# Tuning a nanobody against a MarR family regulator

How does a binder grip a helical surface where charged side chains lie beside nonpolar ones? Covering nonpolar surface is generally favorable, but covering a charge strips away water that a polar partner must replace. That was the problem for this nanobody, whose target was a DNA-binding MarR family transcriptional regulator from Actinomycetes. Nothing was assayed: all structures and effects on binding were computed.

Target sequence: MDPEAEIARFDPMTFAVRDLIGASQDLVVRMARAMQMNVTDMTAVHLLSEHGPMGAAELADRLGIRSASATVLVDRLEAAGHVERTPHPTDRRRVTLTATAGAQAHALAVWLPGLRLVDEVGRSLSPEEAVVVRAFLERLTAAMDRAGRPD

Starting nanobody: QVQLVESGGGLVQAGGSLRLSCAASGLSDHTKALAWFRRAPGKEREFVAAIMRLFGFKYYADSVKGRFTISRDHAKNTVSLQMNSLRPEDTAVYYCAAQEGYPGKTVTEPEAYDYWGQGTRVTVSA

Here is the predicted structure of the unmutated complex.
């Protein structure tokens, strides 16, 4: 199949979603700057805040970086007071990583103005529109979760 | 399937402490919130505390703020409620709840939660 011909027949909603993803990526860059962090460091704090506690190997995997790079990143974030490192409860060779309450509060403060704008958009919908949009977002999220995974 | 099982309830004197635990299984990576609610005899469920996926933010009912601490151990799939400085009015059945969907309700409303535990009883004597 010709990829260009297939793309030309896509529902326009596909392109709207890609535009939203692009806007989100641009926002992440601006928020990292506002937090005085690079994007990878901010992402690490968010992953630990939202899915932690976790080990260094899991963090490296979720960030898509090598273990050595994750160690350097964690050292930097611990020194800055954003991450705590504690011994793993059952394996002393491993550590458990946690975002500090201060890091979580700082991230929320920086992100909150933008989150308010997104919240206002959602609240502008009628109850009927909101039901449809929420269902669409759930299905789209599920599709993205399946995409790129091995069978 | 999502399953939530509370433990740690019991009888404690006023001013004492108690730690509730909720063993959670089957939660997705998109779980939006985990919460504790309580029901005193003759009353409806009331919100106690939640821990949200968004930045790991914790939110507390005014009546328990400063006394109760919610926490999550992702590796053990548990959510806990540390209850200090307990009062007789804290007497209730305590329920663990999980929000997996997008319900159009806020985290303080019981209708926001898709899954519920069976509850664990806490009695605070004078």
């Amino acid at each position: 199949m010709d990829p260009e011909a297939e793309i030309a027949r896509f529902d326009p909603m596909t392109f709207a979603v890609r535009d939203l993803i692009g806007a989100s990526q641009d926002l992440v860059v601006r928020m990292a700057r506002a937090m005085q962090m690079n994007v990878t460091d901010m992402t690490a704090v968010h992953l630990l805040s939202e899915h932690g506690p976790m080990g260094a190997a899991e963090l490296a995997d979720r960030l898509g970086i090598r273990s050595a790079s994750a160690t350097v990143l964690v050292d930097r974030l611990e020194a800055a007071g954003h991450v705590e490192r504690t011994p793993h409860p059952t394996d002393r060779r491993r550590v458990t990583l946690t975002a500090t309450a201060g890091a979580q509060a700082h991230a929320l403060a920086v992100w909150l103005p933008g989150l308010r704008l997104v919240d206002e958009v959602g609240r502008s919908l009628s109850p009927e529109e909101a039901v449809v949009v929420r269902a669409f977002l759930e299905r789209l999220t599920a599709a993205m979760d399946r995409a790129g995974r091995p069978d | 399937q999502v399953q939530l099982v509370e433990s740690g309830g019991g009888l404690v004197q006023a001013g004492g402490s108690l730690r509730l635990s909720c063993a959670a299984s089957g939660l997705s990576d998109h779980t939006k919130a985990l919460a504790w609610f309580r029901r005193a005899p003759g009353k409806e469920r009331e919100f106690v505390a939640a821990i949200m996926r968004l930045f790991g933010f914790k939110y507390y009912a005014d009546s328990v703020k400063g006394r109760f601490t919610i926490s999550r151990d992702h590796a053990k799939n548990t959510v806990s409620l540390q209850m200090n400085s307990l009062r007789p009015e804290d007497t209730a059945v305590y329920y663990c709840a999980a929000q997996e969907g997008y319900p159009g309700k806020t985290v303080t409303e019981p209708e926001a939660y898709d899954y519920w535990g069976q509850g664990t009883r806490v009695t605070v004597s004078a």

Numbering is sequential along each chain, not by an antibody scheme. Every mutation was in the nanobody, and each trial was built on and compared with the best design so far, called the reference.

## CDR2 and the neighboring CDR1

Trial 1, Asp29→Trp with Phe55→Leu, was flagged for a large predicted loss of affinity. In the reference, Phe55 in CDR2 lay against the target's His46, Ala107, Leu108 and Trp111, while its backbone hydrogen-bonded to Glu50 and Gln104. Asp29 in CDR1 only grazed target His51. The variant could not be placed reliably, so its contacts were unknown. Leucine may have filled the ring's space poorly, though the bulky tryptophan could also have interfered.

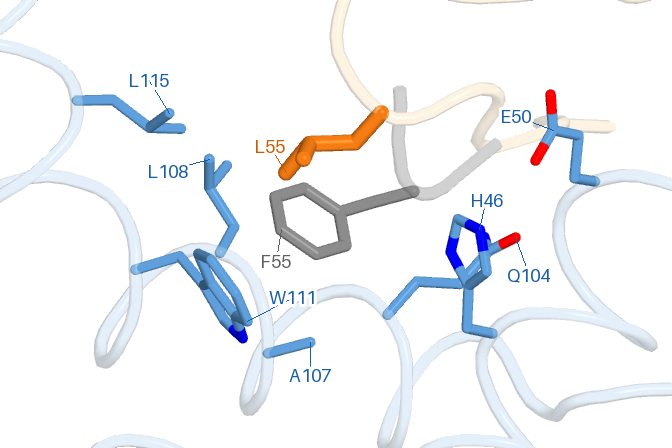
Phe55→Leu, with the old side chain gray, the new one orange, and target residues including His46, Leu108 and Trp111 blue. These views use one predicted model apiece and draw its polar contacts as dashes; the text goes by what most predictions agree on, which may be fewer bonds.

In trial 2, His30→Arg with Phe55→His appeared highly detrimental to predicted binding. His30 in CDR1 had rested on the target's Thr141 and Asp145, hydrogen-bonding to the latter. No trustworthy pose emerged. Histidine kept a flat ring at position 55, but a smaller, more polar one, plausibly a poor match for that largely nonpolar patch. The two mutations' effects could not be separated.

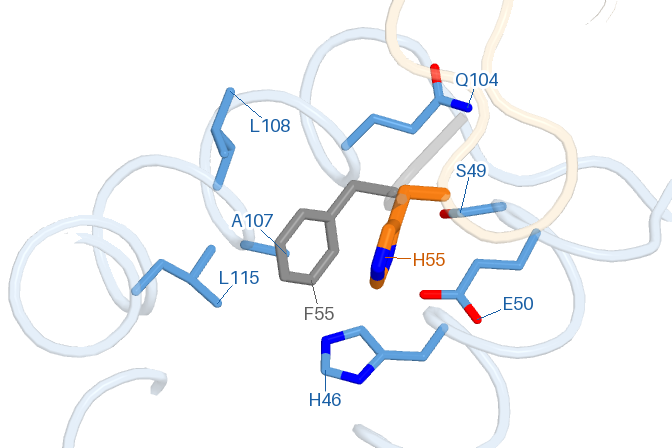
Phe55→His, overlaid on the reference pose, near target His46, Ala107 and Leu108.

The trial 3 variant, Arg53→Asn with Gly56→Tyr, showed poorer predicted binding. These CDR2 positions had supplied a salt bridge from Arg53 to target Glu50 and a hydrogen bond between the backbones of Gly56 and target Ser49. Short, neutral asparagine cannot form that bridge, and tyrosine might crowd such a close backbone approach. Both explanations remained inferences, since the variant's placement was uncertain.

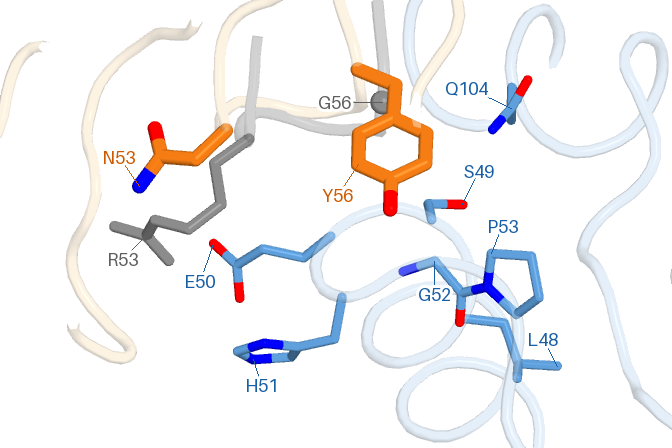
Gly56→Tyr and Arg53→Asn beside target Ser49, Glu50 and His51.

According to the prediction for trial 4, Asp29→Gly with Gly56→Phe made the nanobody worse at holding the target. Gly29 made no consistent contact. Phe56 leaned on the target's His46, Ser49 and Glu50, and binder Tyr102 gained contact with target Leu137. However, the backbone bond to Ser49 disappeared, as did both of Phe55's backbone bonds. A large side chain at 56 may have displaced the loop, costing more in hydrogen bonds than it returned in packing.

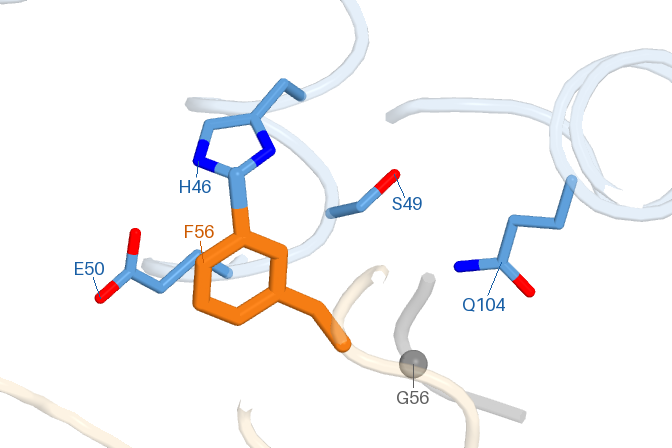
Gly56→Phe with target His46, Ser49, Glu50 and Gln104.

Following His30→Thr and Leu54→Met in trial 5, modelled binding was essentially unaltered, and the reference stayed. Thr30 gave up histidine's contacts with target Thr141 and Asp145. Met54 in CDR2, like leucine, only brushed target Glu50 and Leu115, while the binder's framework His74 picked up contact with Glu50. Either His30's contacts contributed little or the other changes offset their loss.

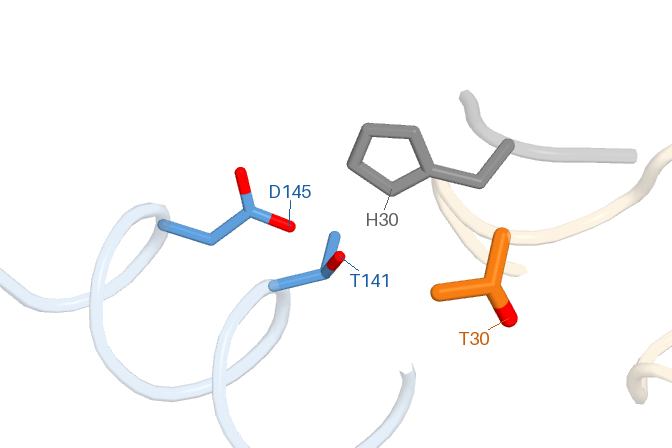
His30→Thr opposite target Thr141 and Asp145.

## The CDR3 and CDR2 contact patches

Trial 6, Tyr102→Arg with Pro103→Asp, was flagged for a predicted drop in affinity. Tyr102 in CDR3 had lain along the target's Arg134 and Glu138, with a backbone hydrogen bond to Arg134, which Pro103 only skimmed. The new charges might look complementary to that pair, but no dependable pose resulted. Arg102 could have been repelled by Arg134, or aspartate could have been poorly tolerated at 103.

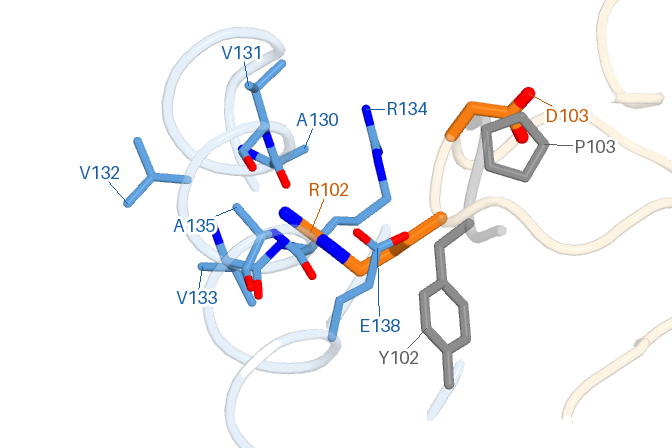
Tyr102→Arg and Pro103→Asp, overlaid on the reference pose, near target Arg134 and Glu138.

In trial 7, Arg53→Lys with Phe55→Asn appeared severely detrimental to computed binding. The variant's contacts could not be established. Lysine preserved the charge facing target Glu50, though not arginine's broad, flat guanidinium group. Asparagine offered a small polar amide where a ring had met target Leu108 and Trp111, probably sacrificing nonpolar burial.

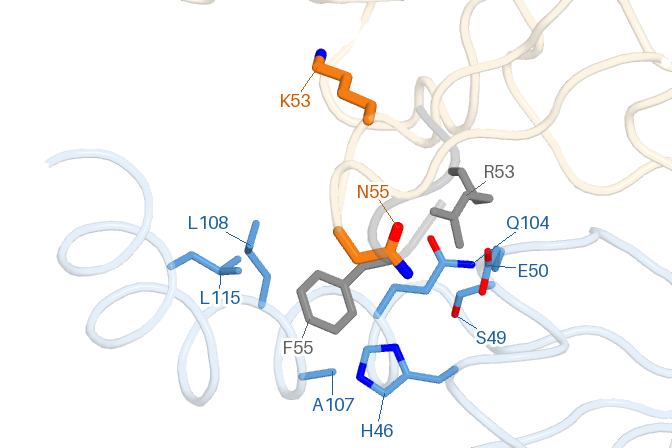
Phe55→Asn and Arg53→Lys with target His46, Glu50 and Leu108.

The trial 8 variant, Phe57→Leu with Tyr102→Leu, showed better predicted binding and became the reference. Leu57 in CDR2 kept phenylalanine's contact with target Leu108. Leu102 retained tyrosine's packing and backbone bond and added a backbone hydrogen bond to target Glu138. Binder Phe55 also reached target Leu115. Neither mutated position seemed to need a ring, and the smaller side chains may have let the loops settle closer, though neither mutation could be credited alone.

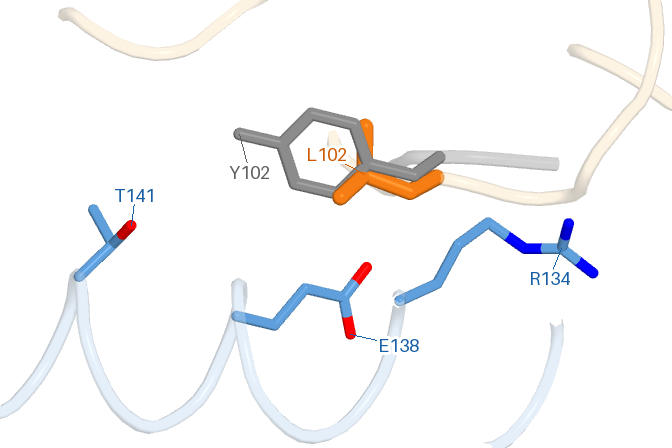
Tyr102→Leu beside target Arg134, Glu138 and Thr141.

According to the prediction for trial 9, Phe55→Leu with Leu102→Ile weakened the nanobody's hold. Ile102 reproduced leucine's contacts. Leu55 kept the target's Ala107 and Leu108 and the backbone bond to Glu50, but lost His46, Trp111, Leu115 and the bond to Gln104. Binder His30 also stopped packing against target Asp145. The contacts pointed toward position 55, suggesting that hydrophobicity without the ring's breadth was not enough.

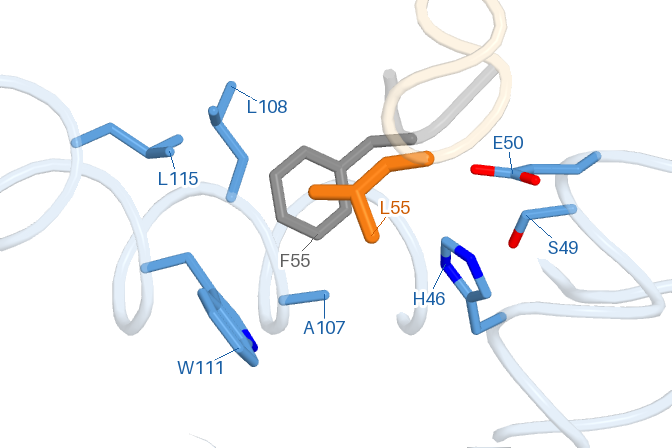
Phe55→Leu among target His46, Ala107, Leu108, Trp111 and Leu115.

## The Asp145 edge and the Glu50 region

Following His30→Arg and Pro103→Thr in trial 10, predicted binding was enhanced, and both mutations entered the reference. Arg30 stayed against target Thr141 and replaced the hydrogen bond to Asp145 with a salt bridge. Thr103, like proline, hardly met target Arg134, and Leu102 lost its backbone bond to that residue. The charge pair was a plausible contributor, but so was a change in CDR3 flexibility. Arginine's acceptance here also suggested that Phe55→His had been the main liability in trial 2.

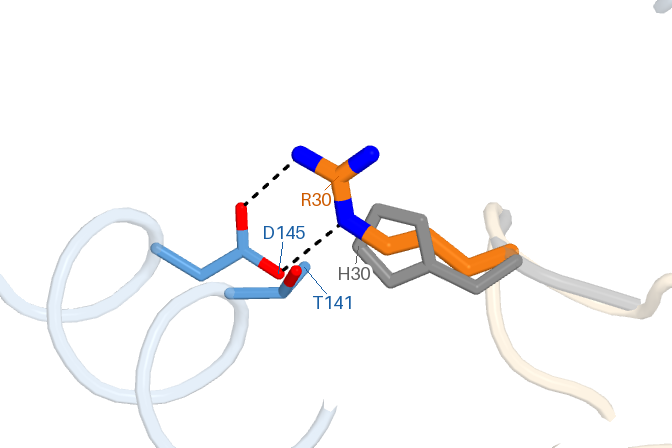
His30→Arg opposite target Thr141 and Asp145.

Trial 11, Arg53→Lys with Phe55→Val, was flagged for a steep fall in predicted affinity. In this reference, Arg53 rested against target Glu50 without a salt bridge, and Phe55 spanned the target's His46, Ala107, Leu108, Trp111 and Leu115, with a backbone bond to Gln104. The variant had no reliable placement. Short, branched valine probably could not cover that patch, although lysine may have shared the blame.

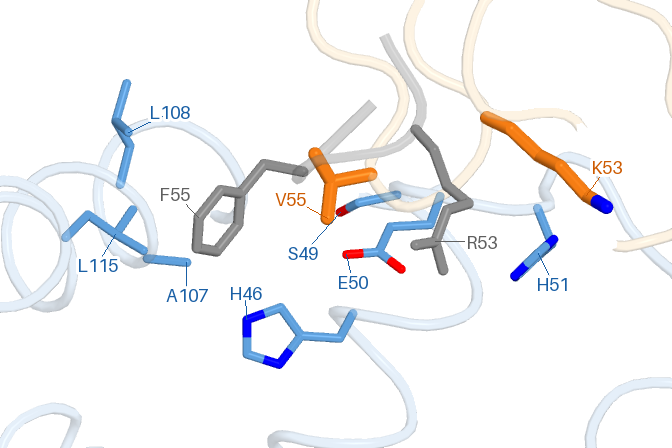
Phe55→Val and Arg53→Lys, overlaid on the reference pose, near target His46, Glu50 and Leu108.

In trial 12, Arg30→Ile with Phe55→Arg appeared strongly detrimental to modelled binding. The pose was too uncertain to read. Isoleucine could not keep the salt bridge to target Asp145, and arginine in Phe55's place would have brought a charge against nonpolar surface. Since trial 5 had tolerated losing position 30's contacts, the change at 55 was the likelier cause.

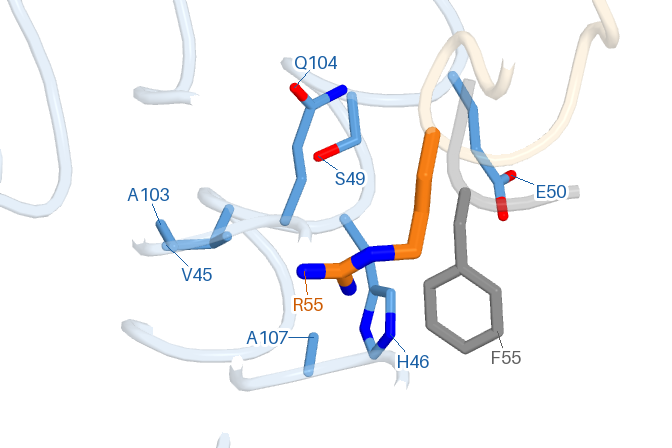
Phe55→Arg, overlaid on the reference pose, near target His46, Glu50, Gln104 and Ala107.

The trial 13 variant, Arg53→Lys with Leu54→His, showed much poorer predicted binding. Arg53 had lain against target Glu50, and Leu54 at the fringe of Glu50 and Leu115. No convincing pose was found even with Phe55 intact. Lysine may have been an inadequate substitute for arginine, or polar histidine may have suited the Leu115 surroundings badly.

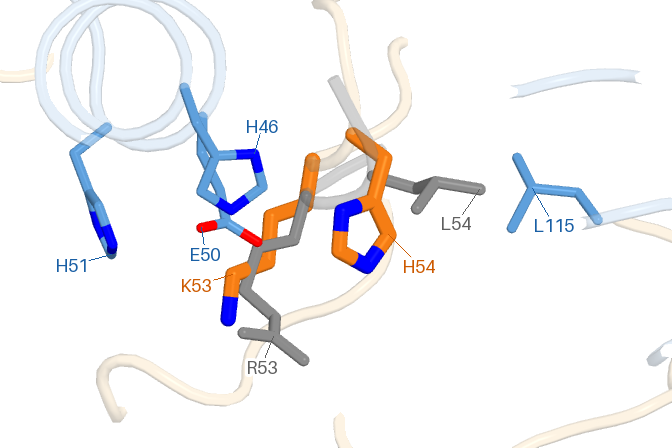
Arg53→Lys and Leu54→His with target His46, Glu50, His51 and Leu115.

## Flanking positions in the loops

According to the prediction for trial 14, Gly101→Asn with Gly104→Tyr left the nanobody worse at holding the target. Asn101 in CDR3 remained as marginal to target Glu138 as glycine had been. Tyr104 exchanged a glancing contact with target Arg134 for packing against Ala130. These contacts did not explain the loss; perhaps the loop needed glycine's conformational freedom.

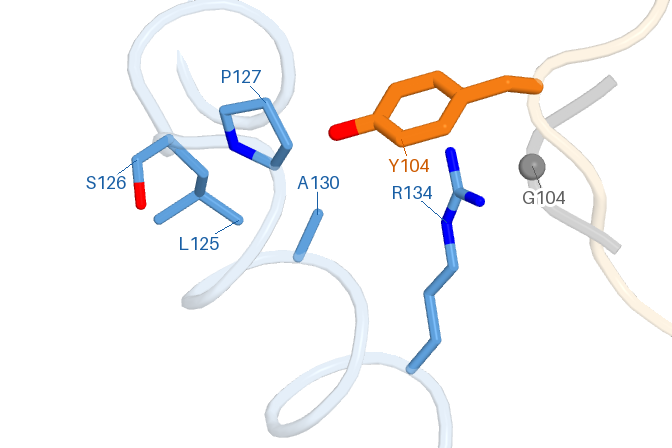
Gly104→Tyr near target Pro127, Ala130 and Arg134.

Following Arg30→His and Leu54→Phe in trial 15, computed binding was enhanced, and the variant became the reference. His30 kept target Thr141 and returned to a hydrogen bond with Asp145. Phe54 settled against target Leu115, which leucine had scarcely reached, and binder Arg53 gained contact with target His51. Meanwhile, Phe55 lost its backbone bond to target Gln104, and Leu57 left Leu108. Extra nonpolar burial by Phe54 plausibly outweighed these losses, although that mutation was never tested alone.

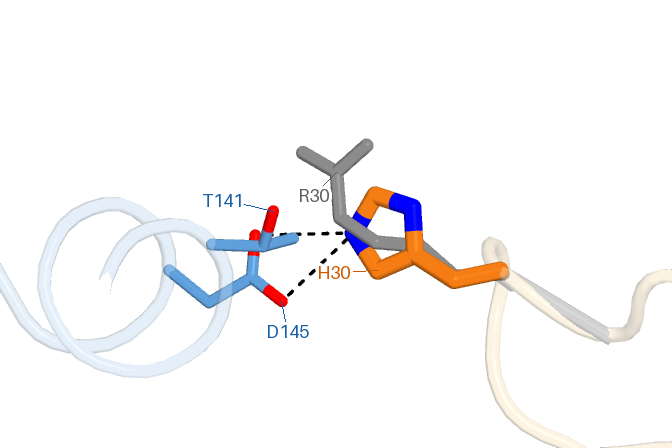
Arg30→His opposite target Thr141 and Asp145.

## The interface as a whole

The trial 15 design was the best overall, with far better predicted binding than the start and a moderately confident modelled interface. It carried Leu54→Phe, Phe57→Leu, Tyr102→Leu and Pro103→Thr.

Final nanobody: QVQLVESGGGLVQAGGSLRLSCAASGLSDHTKALAWFRRAPGKEREFVAAIMRFFGLKYYADSVKGRFTISRDHAKNTVSLQMNSLRPEDTAVYYCAAQEGLTGKTVTEPEAYDYWGQGTRVTVSA

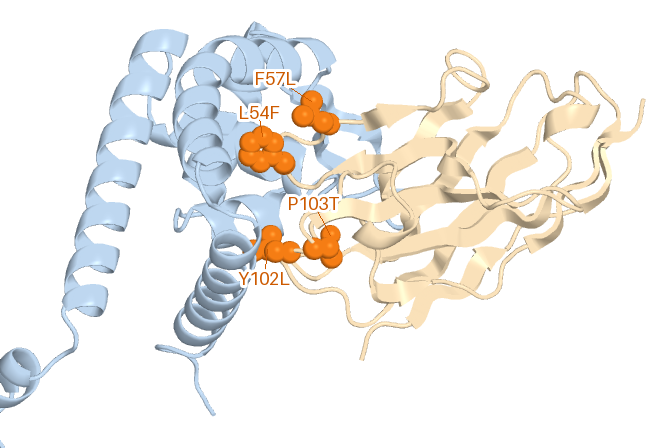
The final complex, with the target pale blue, the nanobody pale orange, and side chains that differ from the start as orange spheres.

The predictions favored an aromatic center in CDR2, with Phe55 across the target's His46, Ala107, Leu108, Trp111 and Leu115, and Phe54 alongside on Leu115. Around it, they favored arginine at 53 against target Glu50 and His51, and glycine at 56. Leucine sufficed at 57 and at 102, where it lay along target Arg134 and Glu138 with a backbone bond to the latter.

Position 30 was more forgiving, with histidine or arginine able to partner target Asp145. The final model also paired binder Asp29 with target Arg62 in a salt bridge, while framework Arg72 and His74 hydrogen-bonded to the target's Ser49 backbone and Glu58, respectively. No trial isolated these polar contacts.

Because mutations came in pairs, the warnings are inferences too. The predictions disfavored smaller or more polar residues at 55, lysine or asparagine at 53, bulky rings at 56, the arginine and aspartate pair at 102 and 103, and replacing both glycines at 101 and 104.